# A nanobody against a bacterial DUF2442 protein

The target is a bacterial protein containing a DUF2442 domain, and the sequence studied may be just one domain of it. Its site comprises Y14 on a strand, loop residues D12, D13, T31 and D44, and helical residues L34, K35, N40, Q43, I45, N46 and K49.

Target sequence: MLPRVSHILANDDYTIKITFSNNEKKVYDCTKILKIEIFNELQDINYFKQARVKDGTIVWPHEQDICPDTLYLDAKEI

Starting nanobody (VHH): QVQLQESGGGLVQAGGSLRLSCAVSGSTLSISVMGWYRQAPGKQREFVASILSSGITFYRDSVKGRFTISRDNAKNTVYLQMNSLKPEDTAVYYCNANLRGEDEYAESPAYWGQGTQVTVSS

In silico complex, binder last:
């Protein structure tokens, strides 16, 4: 089972710094997903920054979420 | 202290054009995202467009092809070229700037302008 999200910081450039359950720290770049219809609302940086951790992944207020395995595999190591 | 100064609003007939400008002063931090929002009376403020320092842009669907956002990083200024204006574009337009945090764990402060009125008559 891949590590799950435990803590996040949504940055001001559409990236998210993620601490995983195994204490690895990575950065996930959301700019590619912002053009996908279900994520269009994230183009508003002030809404994007309302991301929170829920159930081992990242969720936004209107229930957008990202697959937790995608976060771990695609985020870049610090 | 960080200040945002908007200009370029006004009254224009439908089909016309306006160019909004917003200059950011008083910041020692680089500006990562600049953008425009608008609010019509009785409605929630809505996203219009944003531009990253890299030049990547995002637009609300209803303005794509009519509005163009650009920035001059040397002047810390963002522009919104609004063409083919429609009465539904009538709103107060707000400039927004999100400054880069000093380290990877610091929160990024966001700043707003006072707004500039855009009125599109039919």
């Amino acid at each position: 089972m891949l590590p799950r999200v435990s803590h996040i910081l949504a940055n001001d450039d559409y990236t998210i710094k993620i601490t995983f359950s195994n204490n690895e720290k990575k950065v996930y770049d959301c700019t590619k997903i912002l053009k996908i219809e279900i994520f269009n609302e994230l183009q508003d940086i002030n809404y994007f920054k309302q991301a929170r951790v829920k159930d081992g992944t990242i969720v936004w207020p209107h229930e957008q979420d990202i697959c937790p395995d995608t976060l771990y595999l695609d985020a870049k190591e610090i | 202290q960080v200040q945002l100064q908007e200009s370029g609003g006004g009254l224009v007939q439908a089909g016309g054009s306006l160019r909004l400008s917003c200059a950011v002063s008083g910041s020692t931090l680089s500006i990562s995202v600049m953008g425009w929002y608008r609010q019509a009376p009785g409605k929630q403020r809505e996203f219009v467009a944003s531009i990253l320092s890299s030049g990547i842009t995002f637009y609300r669907d209803s303005v794509k092809g009519r509005f163009t956002i650009s920035r001059d990083n040397a002047k810390n200024t963002v522009y919104l070229q609004m063409n083919s204006l429609k009465p539904e574009d009538t709103a107060v337009y707000y400039c927004n700037a999100n400054l880069r945090g000093e380290d990877e764990y610091a929160e990024s402060p966001a700043y707003w302008g006072q707004g500039t009125q855009v009125t599109v008559s039919s």

Numbering is sequential along each chain, without an antibody scheme. All structures and binding effects here were predicted rather than measured. Each mutant was made from, and compared with, the best design so far. Mutations always refer to the binder.

## The surface around target Y14

The F58W mutant was predicted to bind far more weakly than the starting design. In CDR2, F58 had packed against the target's Y14, L34, K35 and Q43, but with tryptophan no reliable binding pose emerged. The larger ring may not fit among these residues.

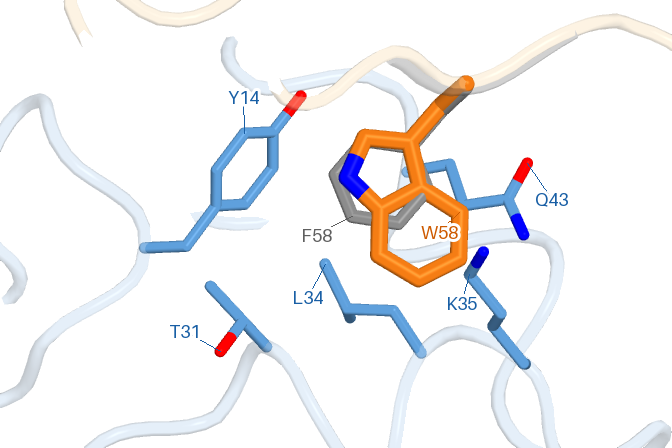
F58W on the earlier pose, near target Y14, L34, K35 and Q43, with the old side chain gray, the new one orange and target residues blue. In every panel, a dashed line is a polar contact in that particular model; the description keeps to bonds found in a majority of the models.

With S50L+A110W, the modelled hold on the target became much looser. S50 in CDR2 had hydrogen-bonded to target Y14, while A110 in CDR3 only grazed target N46 and K49. Leucine cannot make that side-chain bond and both mutations add bulk, so either could explain why the mutant found no convincing placement.

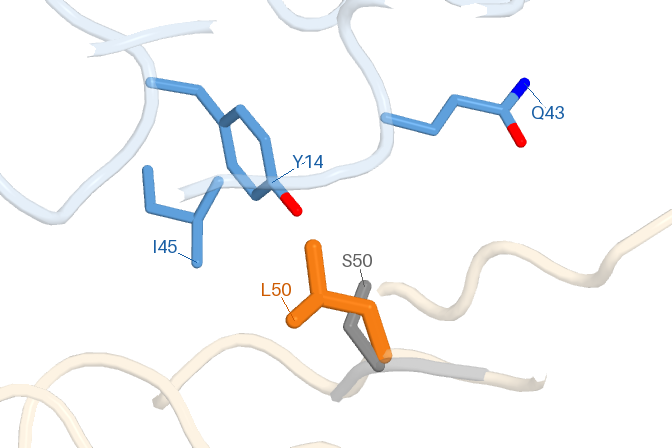
S50L on the earlier pose, near target Y14, Q43 and I45.

The predicted interaction of V33S+L52Y lost a great deal of strength. V33 in CDR1 had rested on target Y14 and I45, and L52 in CDR2 on Y14. Serine offers less nonpolar surface and tyrosine needs more room, perhaps why the complex could no longer be modelled with confidence.

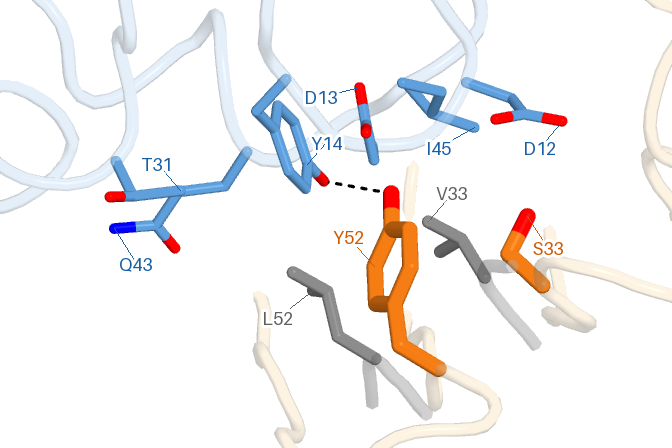
V33S+L52Y near target D13, Y14 and I45.

L52I+N96Y was expected to make the binder far less potent at binding. Isoleucine moved the branch point of the side chain touching target Y14, and tyrosine replaced the small CDR3 amide that hydrogen-bonded to target N46. The pose became uncertain, and neither mutation could be blamed separately.

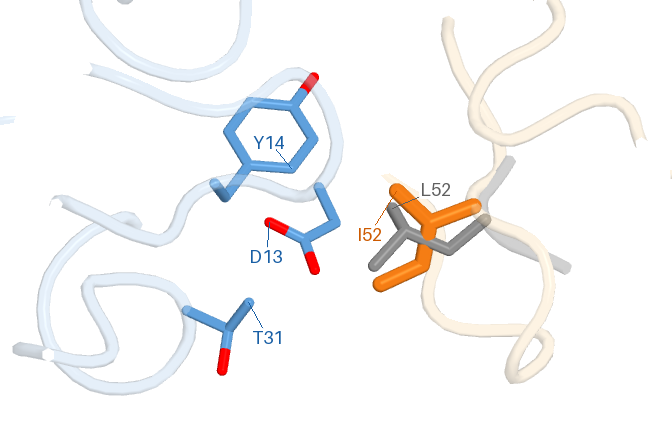
L52I near target D13, Y14 and T31.

F58K+A110L gave much weaker predicted binding than the best design so far. A flexible, charged chain replaced the binder's ring beside target Y14, L34 and K35, and position 110 grew larger. No dependable pose remained, plausibly because lysine packs less well and brings positive charge toward K35.

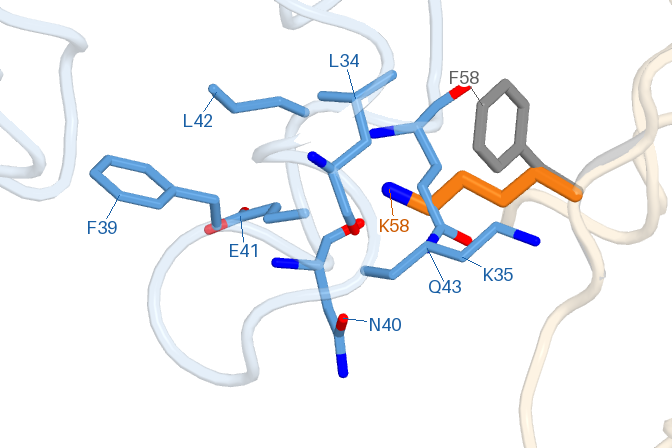
F58K on the earlier pose, near target L34, K35 and Q43.

## The loops around target D12

L99F+S108Y left the computed hold neither appreciably tighter nor looser. In CDR3, position 99 merely brushed target D12 before and after. S108 had packed against and hydrogen-bonded to D12, and bonded through its backbone to target K49, whereas Y108 hardly touched either. Binder R100 also lost its backbone bond to D12, so these bonds appeared dispensable. The mutations were not kept.

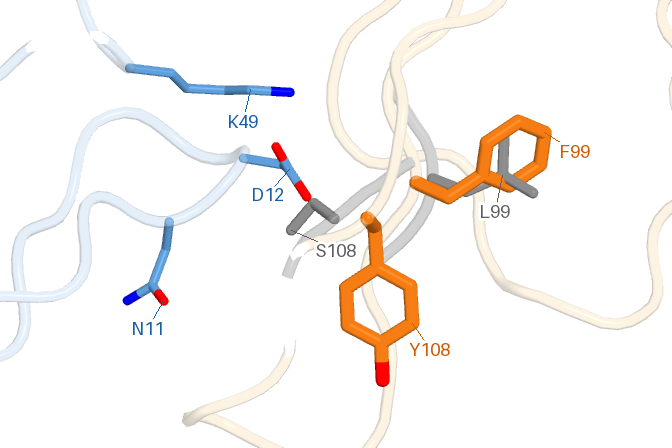
L99F+S108Y near target N11, D12 and K49.

The modelled interaction of S32P+E104D weakened sharply, leaving no trustworthy pose. S32 in CDR1 had hydrogen-bonded to both the side chain and backbone of target D12, and E104 in CDR3 formed a salt bridge with target K17. Proline cannot donate hydrogen bonds and aspartate has a shorter reach, so both contacts may have suffered.

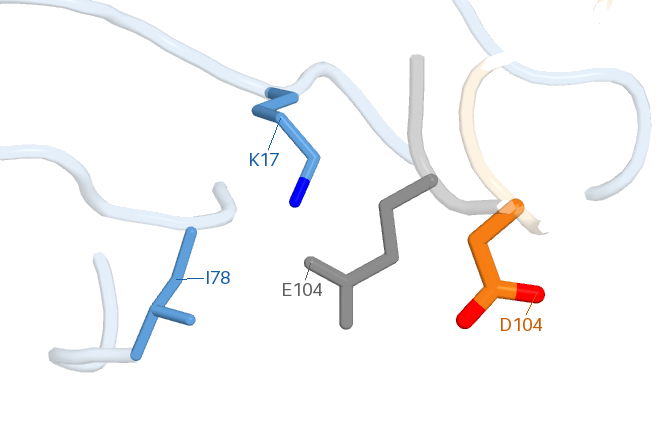
E104D on the earlier pose, near target K17 and I78.

T57R+R100S was predicted to leave the binder much less able to bind. T57 in CDR2 had no steady target contact, and R100 bonded to target D12 through its backbone, which serine also has. The contacts did not explain why the pose became unreliable.

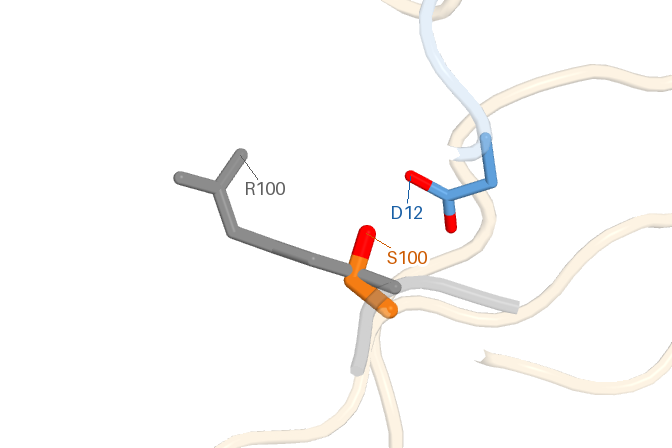
R100S on the earlier pose, near target D12.

S108Y alone was expected to bind on par with the best design so far, and was not kept. The tyrosine again only skimmed target D12 and K49, and binder R100 lost its bond to D12. Elsewhere, binder E104 gained a backbone bond to target K17 and binder E107 packed on target L9, although R100 approached the like charge of K17. The loop seemed able to trade one set of contacts for another.

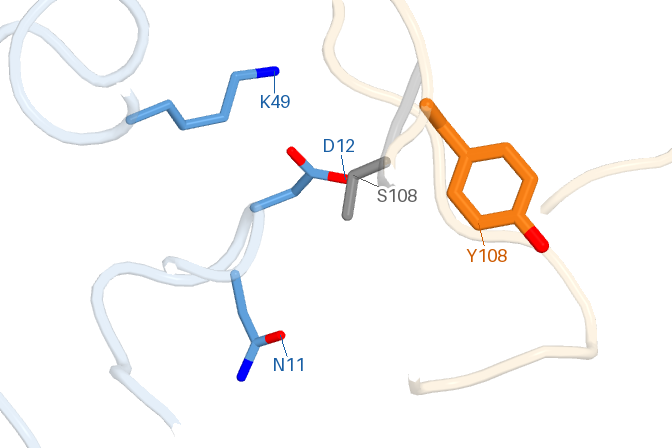
S108Y near target N11, D12 and K49.

T57S+N98H tightened the predicted hold. Position 57 still made no steady contact. In CDR3, N98 had packed on target I45 and hydrogen-bonded to K49; H98 gave up that bond but hydrogen-bonded to target D12 and N46 while packing on D12 and I45. A ring that both donates and accepts hydrogen bonds plausibly suits this mixed surface, though neither mutation was tested alone. This mutant became the best design so far.

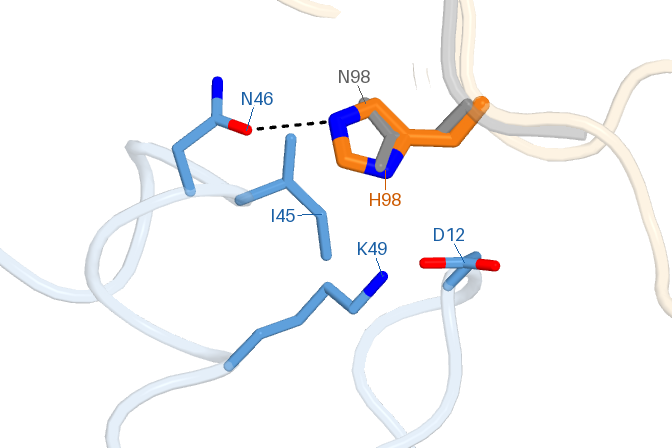
N98H near target D12, I45, N46 and K49.

The computed interaction of H98N+D103E lost much strength against that new design. The histidine linking target D12, I45 and N46 was removed, while D103 in CDR3 had no steady contact to lose. No credible pose remained. Because the starting design had held its pose with N98, the reversal alone may not explain this.

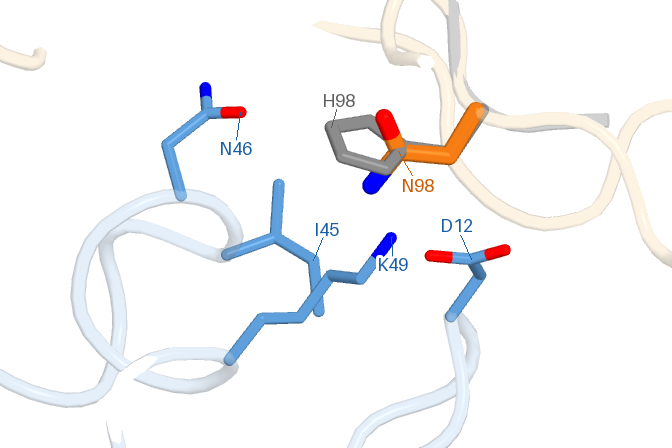
H98N on the earlier pose, near target D12, I45, N46 and K49.

## The central contacts and their margins

V33Y+F58S was expected to cut binding potency greatly. Binder V33 had packed on target Y14 and I45, and F58 now lay against target Y14, T31, L34 and Q43. Crowding the first spot and emptying the second could each account for the lack of a well-defined complex.

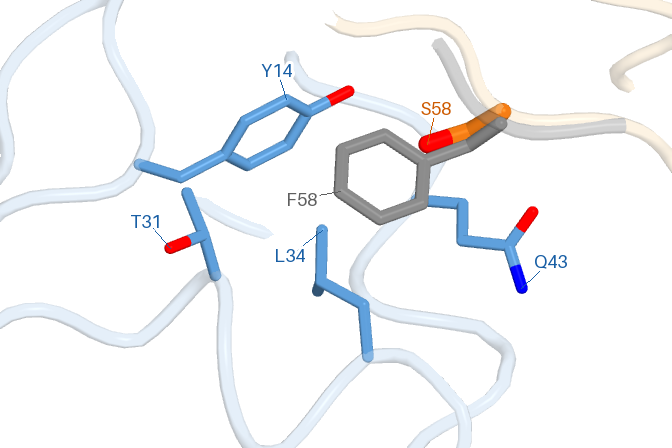
F58S near target Y14, T31, L34 and Q43.

The N96H+L99Y mutant was predicted to bind far more weakly than the best design so far, with no assured pose. Binder N96 had hydrogen-bonded to target N46, while L99 only grazed target D12. Phenylalanine had been tolerated at 99 earlier, so suspicion fell on histidine, whose shape may not reproduce the amide's bond.

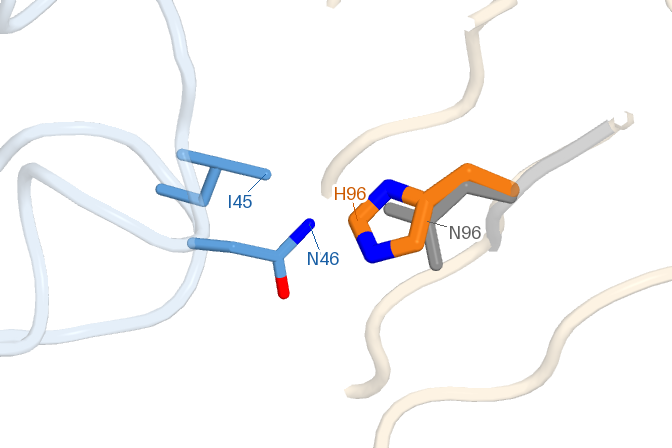
N96H on the earlier pose, near target I45 and N46.

H98N+E104W greatly loosened the modelled hold, and the binder's placement became uncertain. The histidine contacting target D12, I45 and N46 was again removed. Binder E104 only brushed target L9, N11 and K17 in this design, but a bulky, uncharged replacement may also have contributed.

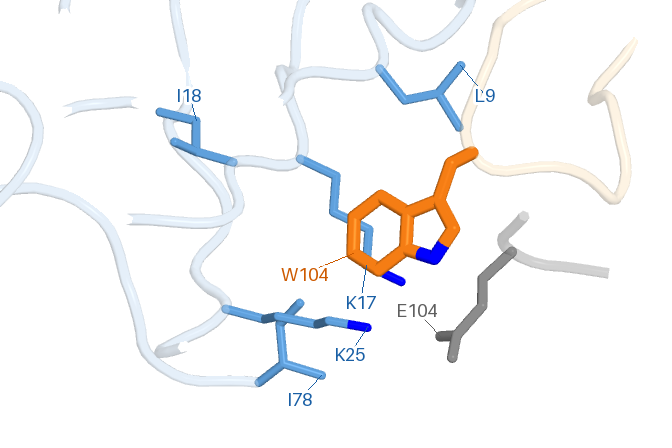
E104W on the earlier pose, near target L9, K17 and I18.

The predicted interaction of L52S+F58D fell steeply in strength. Binder L52 had packed on target D13 and Y14, and F58 on Y14, T31, L34 and Q43. Two small polar residues probably left Y14 poorly covered, and no reliable pose was found.

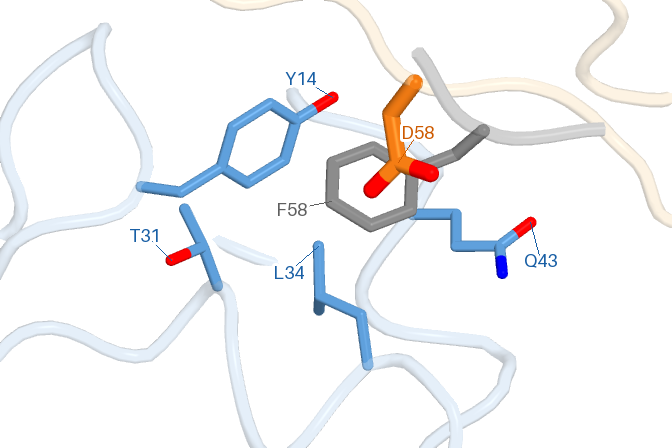
F58D near target Y14, T31, L34 and Q43.

N96L+E104S was computed to make a far less potent binder, without a convincing pose. Leucine is close to asparagine in size but cannot make its hydrogen bond to target N46, suggesting that polarity matters at 96. Serine, however, also removed the binder's negative charge near target K17.

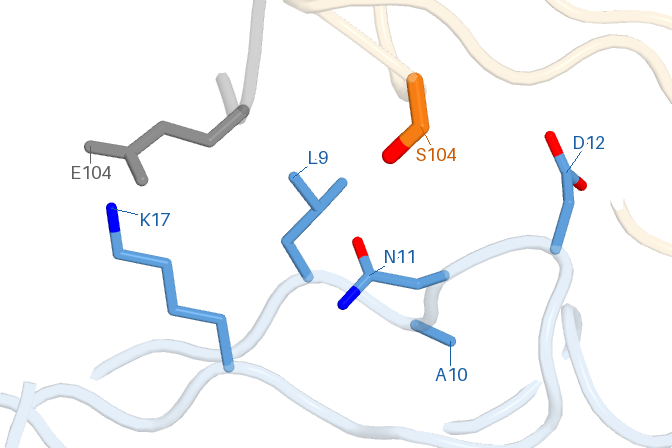
E104S on the earlier pose, near target L9, N11 and K17.

Y59A was predicted to bind far more strongly than the best design so far. This CDR2 position made only glancing contact with target Q43 as either tyrosine or alanine, so its contacts did not explain the gain. Removing the ring may have let neighbouring binder residues settle differently. The mutation was carried forward.

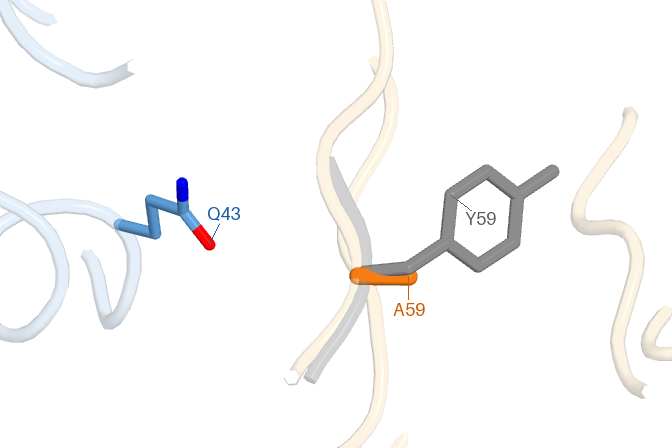
Y59A near target Q43.

With F58Q+E104M, the computed hold became much looser and the pose shifted. Binder F58 had packed on target Y14, T31, L34, K35 and Q43, but Q58 kept only Q43. Binder E104, salt-bridged to target K17 in the Y59A design, became a methionine that just brushed target N11. Binder V33 and L52 also came off target Y14, and S32 lost its bond to the backbone of target D12, suggesting that one or both replaced residues helped seat the binder.

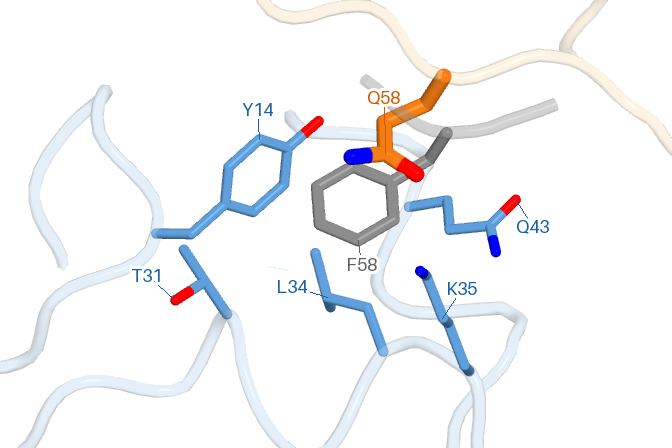
F58Q near target Y14, T31, L34, K35 and Q43.

The modelled interaction of L52T+S108N gained strength over the best design so far. Binder T52 still packed on target Y14, as leucine had, while N108 kept serine's packing on target D12 but lost its hydrogen bond. With no new contact at either position, the reason for the gain was unclear. Both mutations were kept.

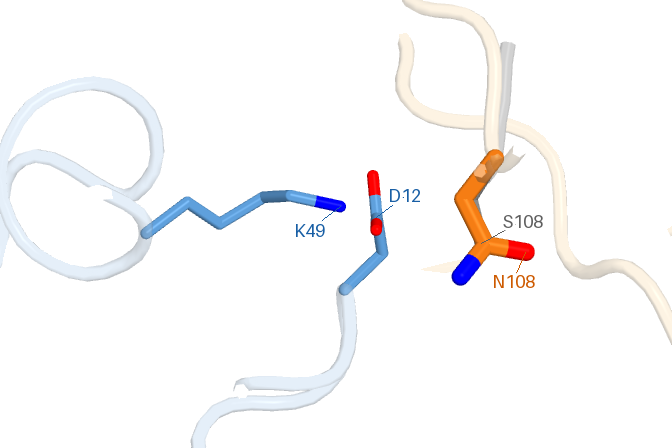
S108N near target D12 and K49.

## The interface as a whole

The best design overall carried L52T+T57S+Y59A+N98H+S108N. It was predicted to bind far more strongly than the starting design, with a confidently modelled interface.

Final sequence: QVQLQESGGGLVQAGGSLRLSCAVSGSTLSISVMGWYRQAPGKQREFVASITSSGISFARDSVKGRFTISRDNAKNTVYLQMNSLKPEDTAVYYCNAHLRGEDEYAENPAYWGQGTQVTVSS

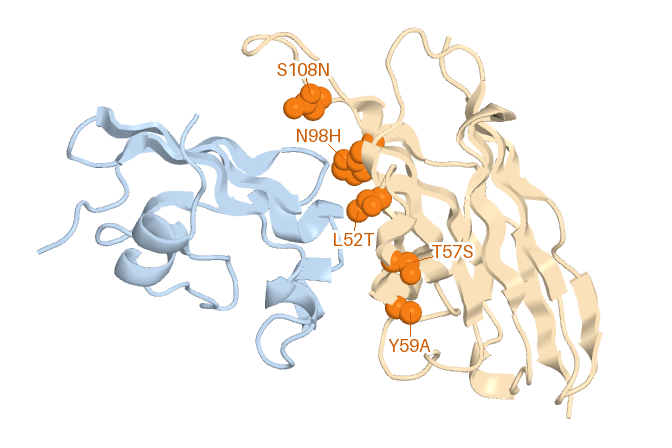
The final complex, with the target pale blue, the binder pale orange and side chains that differ from the start as orange spheres.

Around target Y14, the predictions favor close packing: phenylalanine at binder position 58, valine at 33 and a compact threonine at 52, with S50 supplying a hydrogen bond. On the polar part of the site, they favor S32 bonding to the backbone of target D12, N96 bonding to target N46, and H98 linking D12 and N46 while resting on I45. The binder's framework also contributed, with Y37 bonding to target D44 and N46 and F47 packing on Q43 and D44, though neither was varied.

At the margins, the predictions favor alanine over tyrosine at 59 and allow some variety at 108. They argue against replacing F58 or N96, changing the size of V33, or altering E104, although among these only F58W was tested alone. This target appears to want a phenyl ring of the right size beside Y14 and compact hydrogen-bonding groups at D12 and N46, without extra bulk crowding either.